Substitutions in a minibinder against a histidine kinase/HSP90-like ATPase domain-containing protein

The target was a histidine kinase/HSP90-like ATPase domain-containing protein from Alphaproteobacteria, possibly one domain of a longer chain.

Target sequence: MMAELDVKGTMHGFQDANVLISYSGYISDQTLEGISQGIKDIFESGPTKTRKSRKVFSVFVESAQNIIFYSGRRMAIEGTRDGAGYGAIFIQTTGEDAFSVLSSTIVLADKKDDFEGRLNSLMAMSDEDIDAAYEEQLMNQITGSEKGAGLGLFEIRRQVKTLSFEFEPDGEDFMLVMRADI

Starting minibinder sequence: MKIVEERGDVRLEIYIFPDEDSDKYYLLFRLTRISTGEELISGYLTFPTEEDAEKRAEFILEAFRRFYR

A model of the two together, with the target as the first chain:
């Protein structure tokens, strides 16, 4: 017997946290496609309309793609190359015309130190270093010589006021929680 | 509004409800594998009108029906 969804409790939790949009579970390209139109409707023409809408959308998409491509907990989907990655994404209002995109994903124990090292490196870069790294990575993708990490984390870091992360134990593995303030 | 539909070993639930204090509407959905009870994905979205929420619910339901014939 499946546990019944606590609709009222779930709704109140999201409202108390000022969540506008949340997705949780096995996230795929199909999930992202379906979500993207909803985000545009909310931020481009609804009561939460803002000049920041493209930035919120861009950060959301990059965060979702990190889950889709790099989550350590995966599900195969027939007819897709990348399947789905387990994680969650939230968009919150954090003040007048202020937003946060929170994301979580699973990082396998044997990948945690390497990933944490890359994130610490990203956080330690100056604005000039970020711009240079972004331009270099962009040229690599255009010329077809790209390998390893894509533009996602640099794109997020470049666009937001603050970016922070935390690893939380999740059994033998870790949950990476990232917060991007816009 | 509440929609529950099952296709094979998968159940879709969609809920739409109004905010108590404002002109906002919420959509909550959950996709579950019946045999294991595992939640495959869930989502929460806010909308300025009930019509927008209902259109999104119809989109989700139609996608579910297409994918899980």
């Amino acid at each position: 017997m499946m546990a019944e969804l606590d609709v009222k409790g779930t709704m109140h939790g999201f409202q108390d946290a000022n969540v506008l949009i949340s997705y949780s579970g096995y996230i795929s390209d199909q999930t992202l496609e379906g979500i993207s139109q909803g985000i545009k409707d909310i931020f481009e023409s609804g009561p939460t309309k803002t000049r920041k809408s493209r930035k919120v959308f861009s950060v959301f998409v990059e965060s979702a793609q990190n889950i889709i491509f790099y989550s350590g907990r995966r599900m195969a989907i027939e007819g897709t190359r990348d399947g789905a990655g387990y994680g969650a994404i939230f968009i919150q209002t954090t003040g007048e015309d202020a937003f946060s995109v929170l994301s979580s994903t699973i990082v396998l124990a044997d990948k945690k130190d390497d990933f944490e090292g890359r994130l610490n490196s990203l956080m330690a870069m100056s604005d000039e270093d970020i711009d240079a790294a972004y331009e270099e990575q962009l040229m690599n993708q255009i010329t077809g010589s790209e390998k390893g990490a894509g533009l996602g984390l640099f794109e997020i870091r470049r666009q937001v006021k603050t970016l922070s992360f935390e690893f939380e134990p999740d059994g033998e593995d870790f949950m990476l929680v990232m917060r991007a303030d816009i | 509004m509440k929609i529950v539909e099952e296709r094979g070993d998968v159940r879709l639930e969609i809920y739409i409800f109004p905010d108590e204090d404002s002109d906002k509407y919420y959509l909550l959905f959950r996709l579950t594998r019946i045999s294991t009870g595992e939640e495959l994905i869930s989502g929460y979205l806010t909308f300025p009108t009930e019509e927008d929420a209902e259109k999104r619910a119809e989109f989700i339901l139609e996608a579910f029906r297409r994918f899980y014939r």

No laboratory binding measurement informs this text; the structures and every effect described are computed predictions.

The first candidate carried two substitutions in the binder, leucine 28 to tyrosine and leucine 45 to tyrosine. It was expected to be a far weaker binder than the parent, the best design so far, which was therefore kept. In the parent, Leu28 on strand 3 packed against the target's Leu5, Val7 and Thr10, while Leu45 on strand 4 lay against the target's Tyr23. The variant had no reliable modelled position, so its new contacts are unknown. Tyrosine is bulkier and more polar than leucine, which may have suited these greasy contacts poorly.

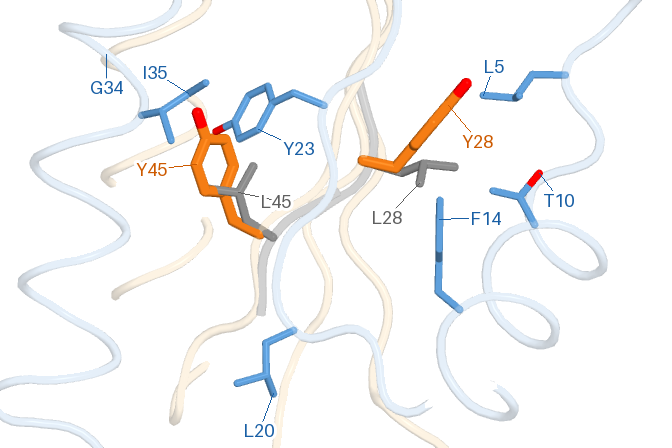
Leucine 28 to tyrosine and leucine 45 to tyrosine, laid onto the earlier design's pose, with the old side chains gray, the new ones orange and target residues including Leu5, Thr10 and Tyr23 blue. Only one of the repeated predictions is pictured each time, with dashes for its possible hydrogen bonds; the description keeps to bonds found in a majority of the models.

Tyrosine 26 to glutamine and glutamate 38 to leucine came next, together. The predicted effect was strongly negative, and the parent stayed in place. Tyr26, on strand 3, had packed against the target's Gln15 and hydrogen-bonded to it. Glu38, in a loop, had hydrogen-bonded to the target's Tyr26 and formed a salt bridge with its Arg73. Leucine has no charge with which to keep that salt bridge, a likely part of the loss, although the pair was not separated and the variant could not be placed with confidence.

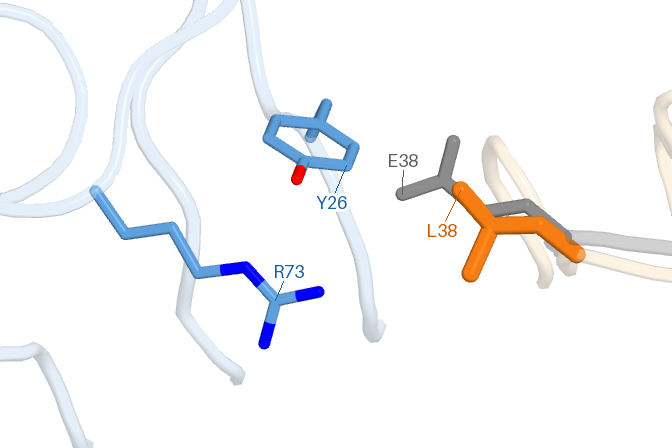
Glutamate 38 to leucine, laid onto the earlier design's pose, with the target's Tyr26 and Arg73.

Another candidate combined threonine 46 to proline on strand 4 with isoleucine 60 to aspartate on helix 1. It was predicted to impair binding, so neither substitution was carried forward. Thr46 had paired with the target's Leu20 backbone to backbone, had also hydrogen-bonded to that backbone through its side chain, and had packed against Leu20. Ile60 had no steady target contact. Proline lacks the backbone hydrogen that other residues can donate, so it probably disturbed the strand pairing, but the model gave no dependable view of the result.

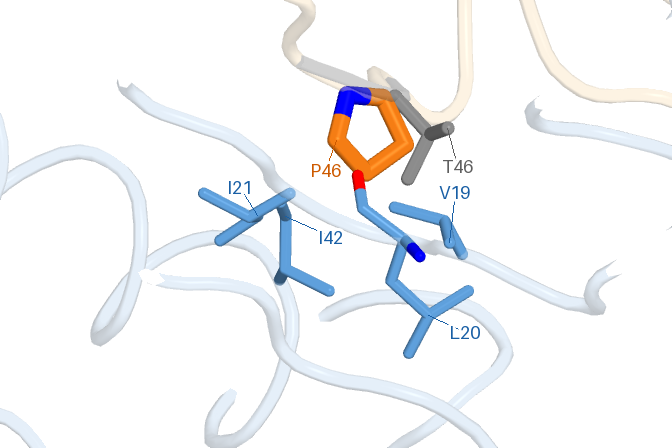
Threonine 46 to proline, laid onto the earlier design's pose, with the target's Val19, Leu20, Ile21 and Ile42.

On helix 1, aspartate 52 to alanine was joined with arginine 56 to glutamine. This candidate was predicted to improve binding and became the new parent. Position 52 made no steady target contact before or after. Arg56 had hydrogen-bonded to the backbone of the target's Gly34; Gln56 was modelled reaching the backbones of both Gly34 and Gly38. An uncharged amide can evidently serve here, since backbone groups do not require a charged partner, but the share owed to each substitution remains unknown.

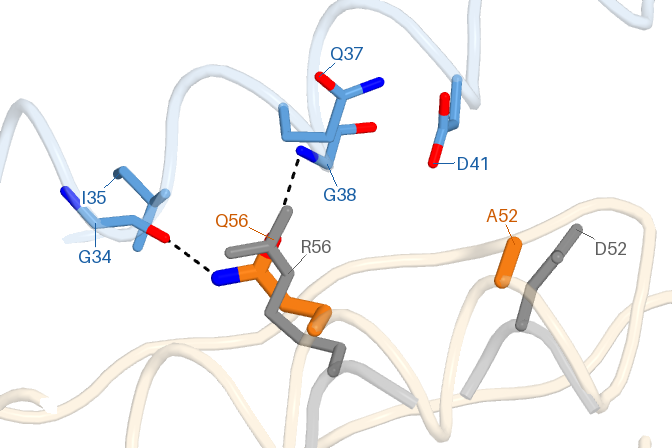
Aspartate 52 to alanine and arginine 56 to glutamine, with the target's Gly34, Ile35, Gln37, Gly38 and Asp41.

Isoleucine 41 to leucine, on strand 4, was then tried with phenylalanine 67 to tyrosine, near the end of helix 1. The predicted effect was close to nil, and the parent was retained. Ile41 had packed against the target's Tyr23, Ile27 and Thr31; Leu41 touched Gly25 and Thr31 instead. Residue 67 moved from the target's Ile77 to Gln30, where tyrosine both packed and hydrogen-bonded. Binder Ser42 lost a hydrogen bond to the target's Ser24, so gains and losses may have cancelled.

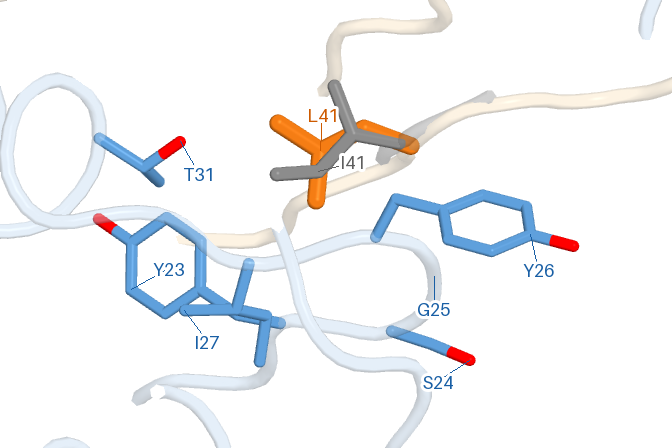
Isoleucine 41 to leucine, with target residues including Tyr23, Gly25, Ile27 and Thr31.

The same isoleucine 41 to leucine returned, this time with alanine 63 to glutamate on helix 1. The candidate was predicted to boost binding, and both substitutions entered the parent. Leu41 now packed against the target's Gly25 alone, while Leu45 regained its contact with Tyr23. Ala63 had no steady partner, and Glu63 only grazed the target's Gln30. These modest contacts do not explain the improvement.

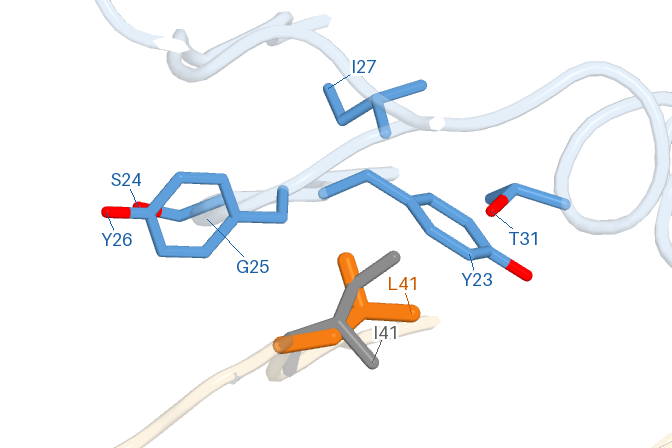
Isoleucine 41 to leucine in the candidate that also carried glutamate 63, with target residues including Tyr23, Gly25 and Ile27.

Aspartate 19 to leucine, in a loop, was paired with leucine 40 to methionine on strand 4. It was expected to be a weaker binder, and the parent was unchanged. Contacts grew at both sites: Leu19 packed against the target's Met11 and Gln15, where Asp19 had made only light contact with Gln15, and Met40 kept its backbone pairing with Tyr26 while adding Met75. However, binder Tyr26 lost its hydrogen bond to Gln15. That lost polar contact may have mattered more than the added greasy ones.

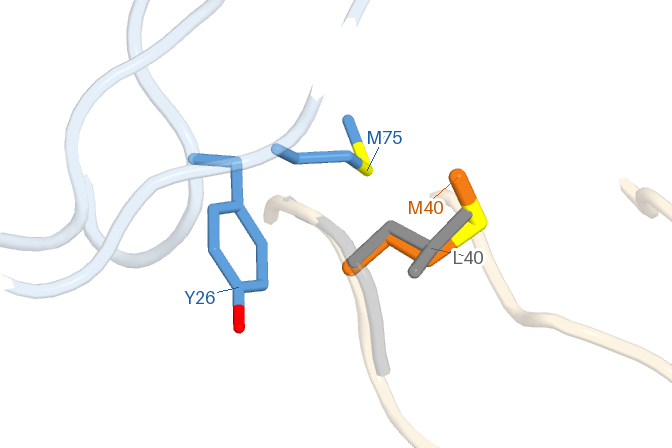
Leucine 40 to methionine, with the target's Tyr26 and Met75.

Two helix 1 substitutions followed, lysine 55 to arginine and phenylalanine 67 to tyrosine. Together they were predicted to improve binding, and the candidate became the parent. Lys55 had no steady contact, whereas Arg55 formed a salt bridge with the target's Asp41, a natural match of opposite charges. Tyr67 kept the packing against the target's Gln30 and added Ile77 and Thr80. Tyrosine 67 had made little difference in its earlier pairing, so the new salt bridge plausibly contributed, though arginine 55 was not tested alone.

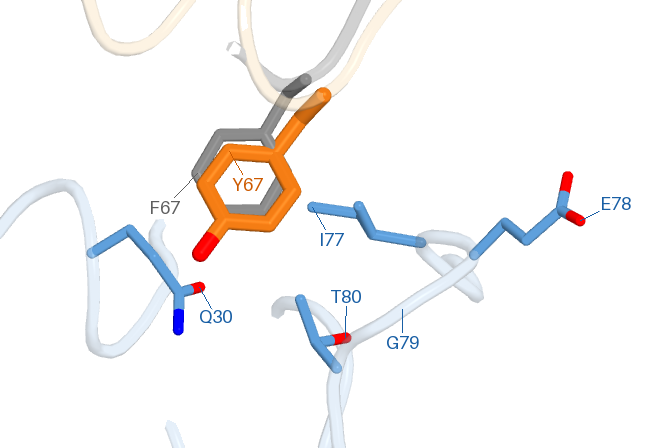
Phenylalanine 67 to tyrosine, with the target's Gln30, Ile77, Glu78, Gly79 and Thr80.

A larger set combined threonine 32 to phenylalanine, glutamate 38 to aspartate, leucine 40 to phenylalanine and proline 48 to serine. It was predicted to diminish binding greatly, and none of the four was adopted. Phe32 still packed against the target's Met2, and Phe40 kept its backbone pairing with Tyr26 while packing against Tyr26 and Met75. Asp38 lost the salt bridge with Arg73, and Ser48 touched the target's Pro47 rather than Asp41. Aspartate has glutamate's charge but a shorter side chain, which may be why it failed to hold the arginine.

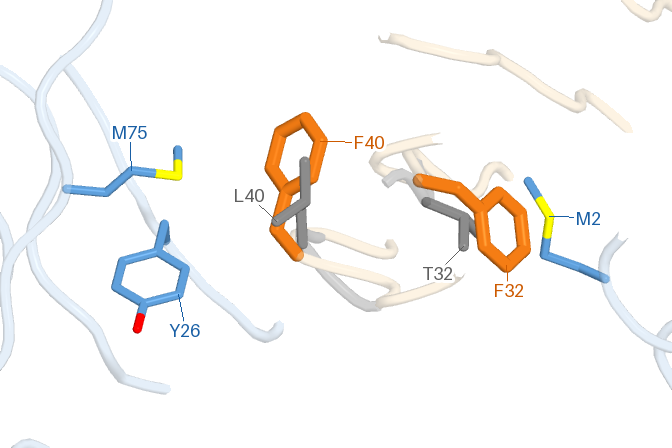
Threonine 32 to phenylalanine and leucine 40 to phenylalanine, with the target's Met2, Tyr26 and Met75.

Phenylalanine 29 to leucine, on strand 3, was tested with arginine 55 to glutamate. The prediction was for weaker binding, and the parent stood. Leu29 still packed against the target's Tyr23, but without the aromatic ring. Glu55 had no steady contact, and the salt bridge with Asp41 was gone. Placing a negative charge near an acidic target residue is a probable cause of harm, although the leucine may also have contributed.

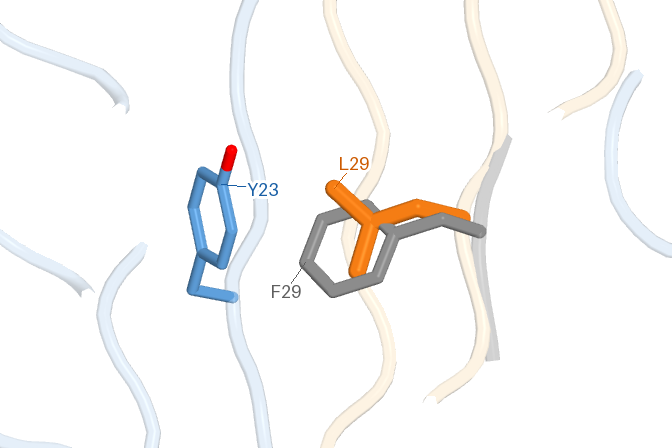
Phenylalanine 29 to leucine, with the target's Tyr23.

Next came tyrosine 44 to tryptophan on strand 4, with tyrosine 68 to phenylalanine in the loop after helix 1. The predicted effect was negative, and the parent was kept. Tyr44 had packed against the target's Met11, Phe14, Val19 and Leu20. Trp44 lost Leu20, gained a side-chain hydrogen bond to the backbone of Val19, and kept the backbone pairing with Ser22. Position 68 gave up only a faint contact with Met75. The larger ring may have fitted this pocket less well.

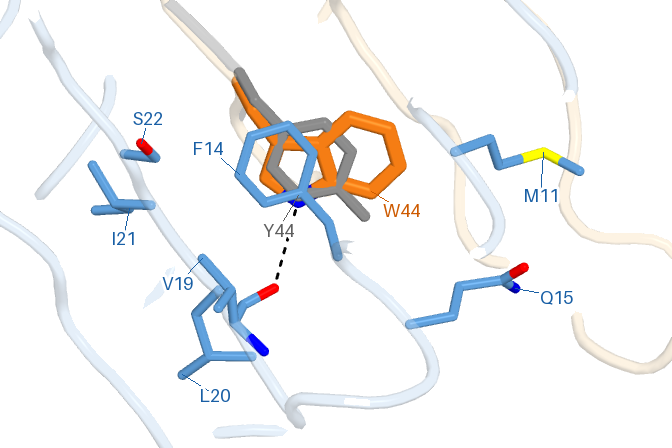
Tyrosine 44 to tryptophan, with target residues including Met11, Phe14, Val19, Leu20 and Ser22.

Four substitutions then arrived at once: leucine 28 to methionine, threonine 32 to serine, leucine 41 to isoleucine and glutamate 63 to phenylalanine. This candidate was expected to be a much weaker binder and was set aside. Met28 touched the target's Val7, Thr10 and Met11 rather than Thr10 alone, and Phe63 packed against Gln30, Thr31 and Gly34. Ile41 moved from Gly25 to Ile27 and Thr31, while Ser32 lost Met2. Contacts with the target's Asp41 from Pro48 and Ala52 also disappeared. The mixed picture does not account for so large a drop.

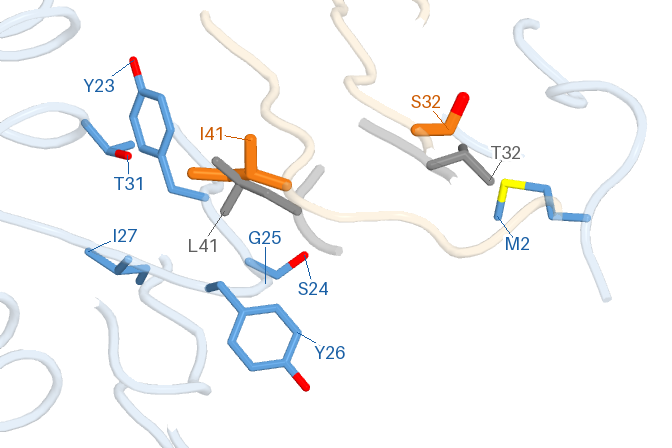
Threonine 32 to serine and leucine 41 to isoleucine, with target residues including Met2, Gly25, Ile27 and Thr31.

Leucine 28 to valine was combined with threonine 46 to alanine. The pair was predicted to boost binding and was carried forward as the new parent. Val28 packed against the target's Val7 instead of Thr10. Ala46 lost the side-chain hydrogen bond to Leu20 but kept the backbone pairing and the packing there. Unlike proline, alanine can preserve strand pairing, which may be why this position tolerated it. Leu40, Leu45 and Pro48 also gained contacts with the target's Met75, Ile21 and Ile42, respectively.

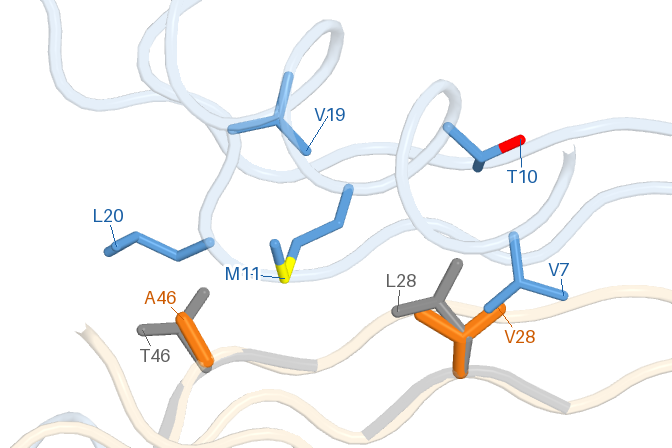
Leucine 28 to valine and threonine 46 to alanine, with the target's Val7, Thr10, Met11, Val19 and Leu20.

Phenylalanine 29 to leucine reappeared, now with glutamate 13 to tyrosine on strand 2. Binding was predicted to be impaired, and the parent remained. Leu29 again kept its contact with the target's Tyr23, and residue 13 had no steady contact in either form. Pro48 lost Asp41 and Tyr67 lost Ile77. The loss of an aromatic ring beside Tyr23 is a possible reason, since leucine 29 had also accompanied a weaker prediction earlier.

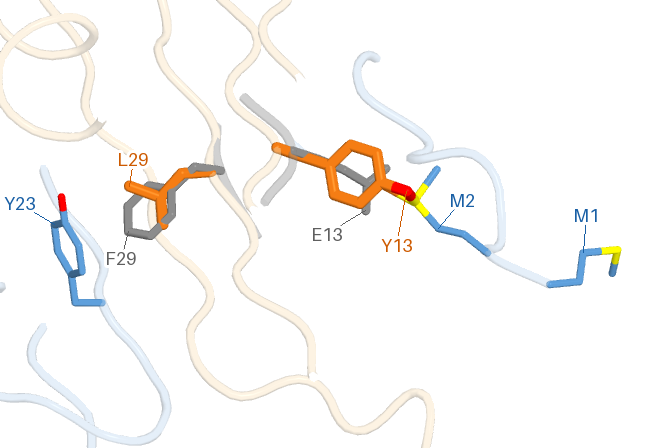
Glutamate 13 to tyrosine and phenylalanine 29 to leucine, with the target's Met1, Met2 and Tyr23.

Tyrosine 44 to tryptophan was also revisited, alongside glutamate 63 to glutamine. The candidate was expected to be a weaker binder and was not adopted. Trp44 kept the target's Met11, Phe14 and the backbone pairing with Ser22 but lost Val19 and Leu20. Gln63 relieved a clash of like charges with the target's Glu33 and hydrogen-bonded to both Glu33 and the backbone of Gln30. Since position 63 gained contacts, the poorer fit of tryptophan is the likelier culprit.

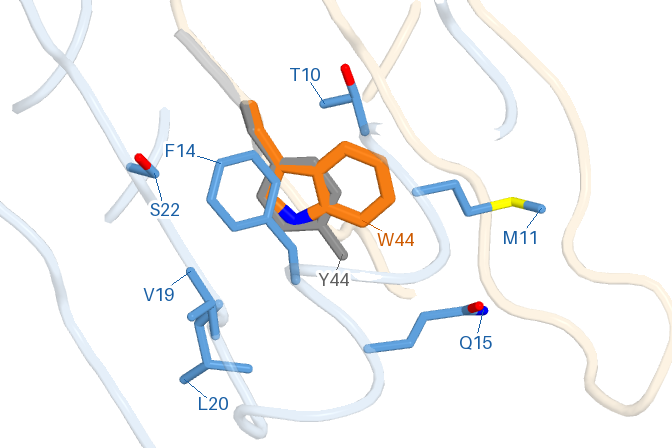
Tyrosine 44 to tryptophan in the candidate that also carried glutamine 63, with target residues including Met11, Phe14, Val19, Leu20 and Ser22.

Another candidate brought together lysine 24 to isoleucine, valine 28 to leucine, threonine 32 to tyrosine and phenylalanine 47 to leucine. It was predicted to improve binding and replaced the parent. Ile24 packed against the target's Pro47, which Lys24 had barely reached; Leu28 met Thr10 and Phe14, and Tyr32 settled against Met2. Leu47 kept Gly38 and Ile42 but gave up Asp41. Added nonpolar contact is a reasonable explanation, though the four contributions cannot be separated.

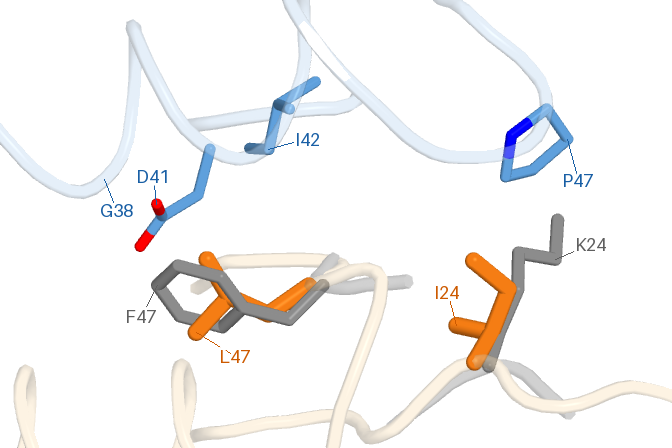
Lysine 24 to isoleucine and phenylalanine 47 to leucine, with the target's Gly38, Asp41, Ile42 and Pro47.

This last candidate was the best design overall, and it was predicted to bind far more strongly than the starting one.

Final minibinder sequence: MKIVEERGDVRLEIYIFPDEDSDIYYLLFRLYRISTGEELLSGYLALPTEEAAERQAEFILEEFRRYYR

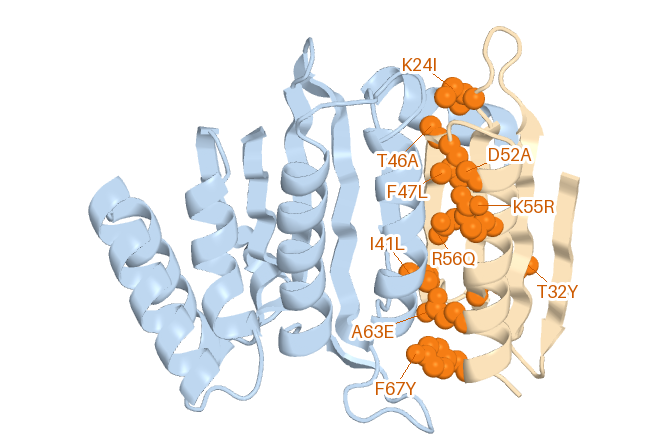
The whole final complex, with the target pale blue, the binder pale orange and the side chains that differ from the start shown as orange spheres.

Taken together, the predictions favored a binder whose strand 4 paired with the target's strand from Leu20 to Tyr26, with nonpolar and aromatic side chains filling in around it. Position 44 called for tyrosine: tryptophan accompanied weaker predictions twice, with different partners. Position 46 accepted threonine or alanine, whereas proline appeared in a weaker pair. Position 28 suited leucine or valine; tyrosine and methionine occurred only in much weaker combinations. Phenylalanine 29, beside the target's Tyr23, was better left alone, as leucine there went with a loss both times, though never by itself. At position 41, leucine appeared in a neutral pair and an improved one.

Charge mattered at two places. Arginine 55 suited the target's Asp41, and glutamate there should be avoided. Glutamate 38 suited Arg73, since both leucine and aspartate came with large predicted losses, albeit in company. On helix 1, glutamine 56 served the backbone around Gly34, and tyrosine 67 lay against Gln30, Ile77 and Thr80. Glutamate 63 featured in improved designs, but its value was never isolated.

At the edges, isoleucine 24 against Pro47, tyrosine 32 against Met2 and leucine 47 against Gly38 and Ile42 were favored only as part of a group. More contact was not a reliable guide: leucine 19 with methionine 40, and the set containing phenylalanine 63, gained contacts yet were predicted to bind less well. The predictions therefore favored keeping the strand pairing and the matched charges first, and adding greasy contact only where it did not disturb them.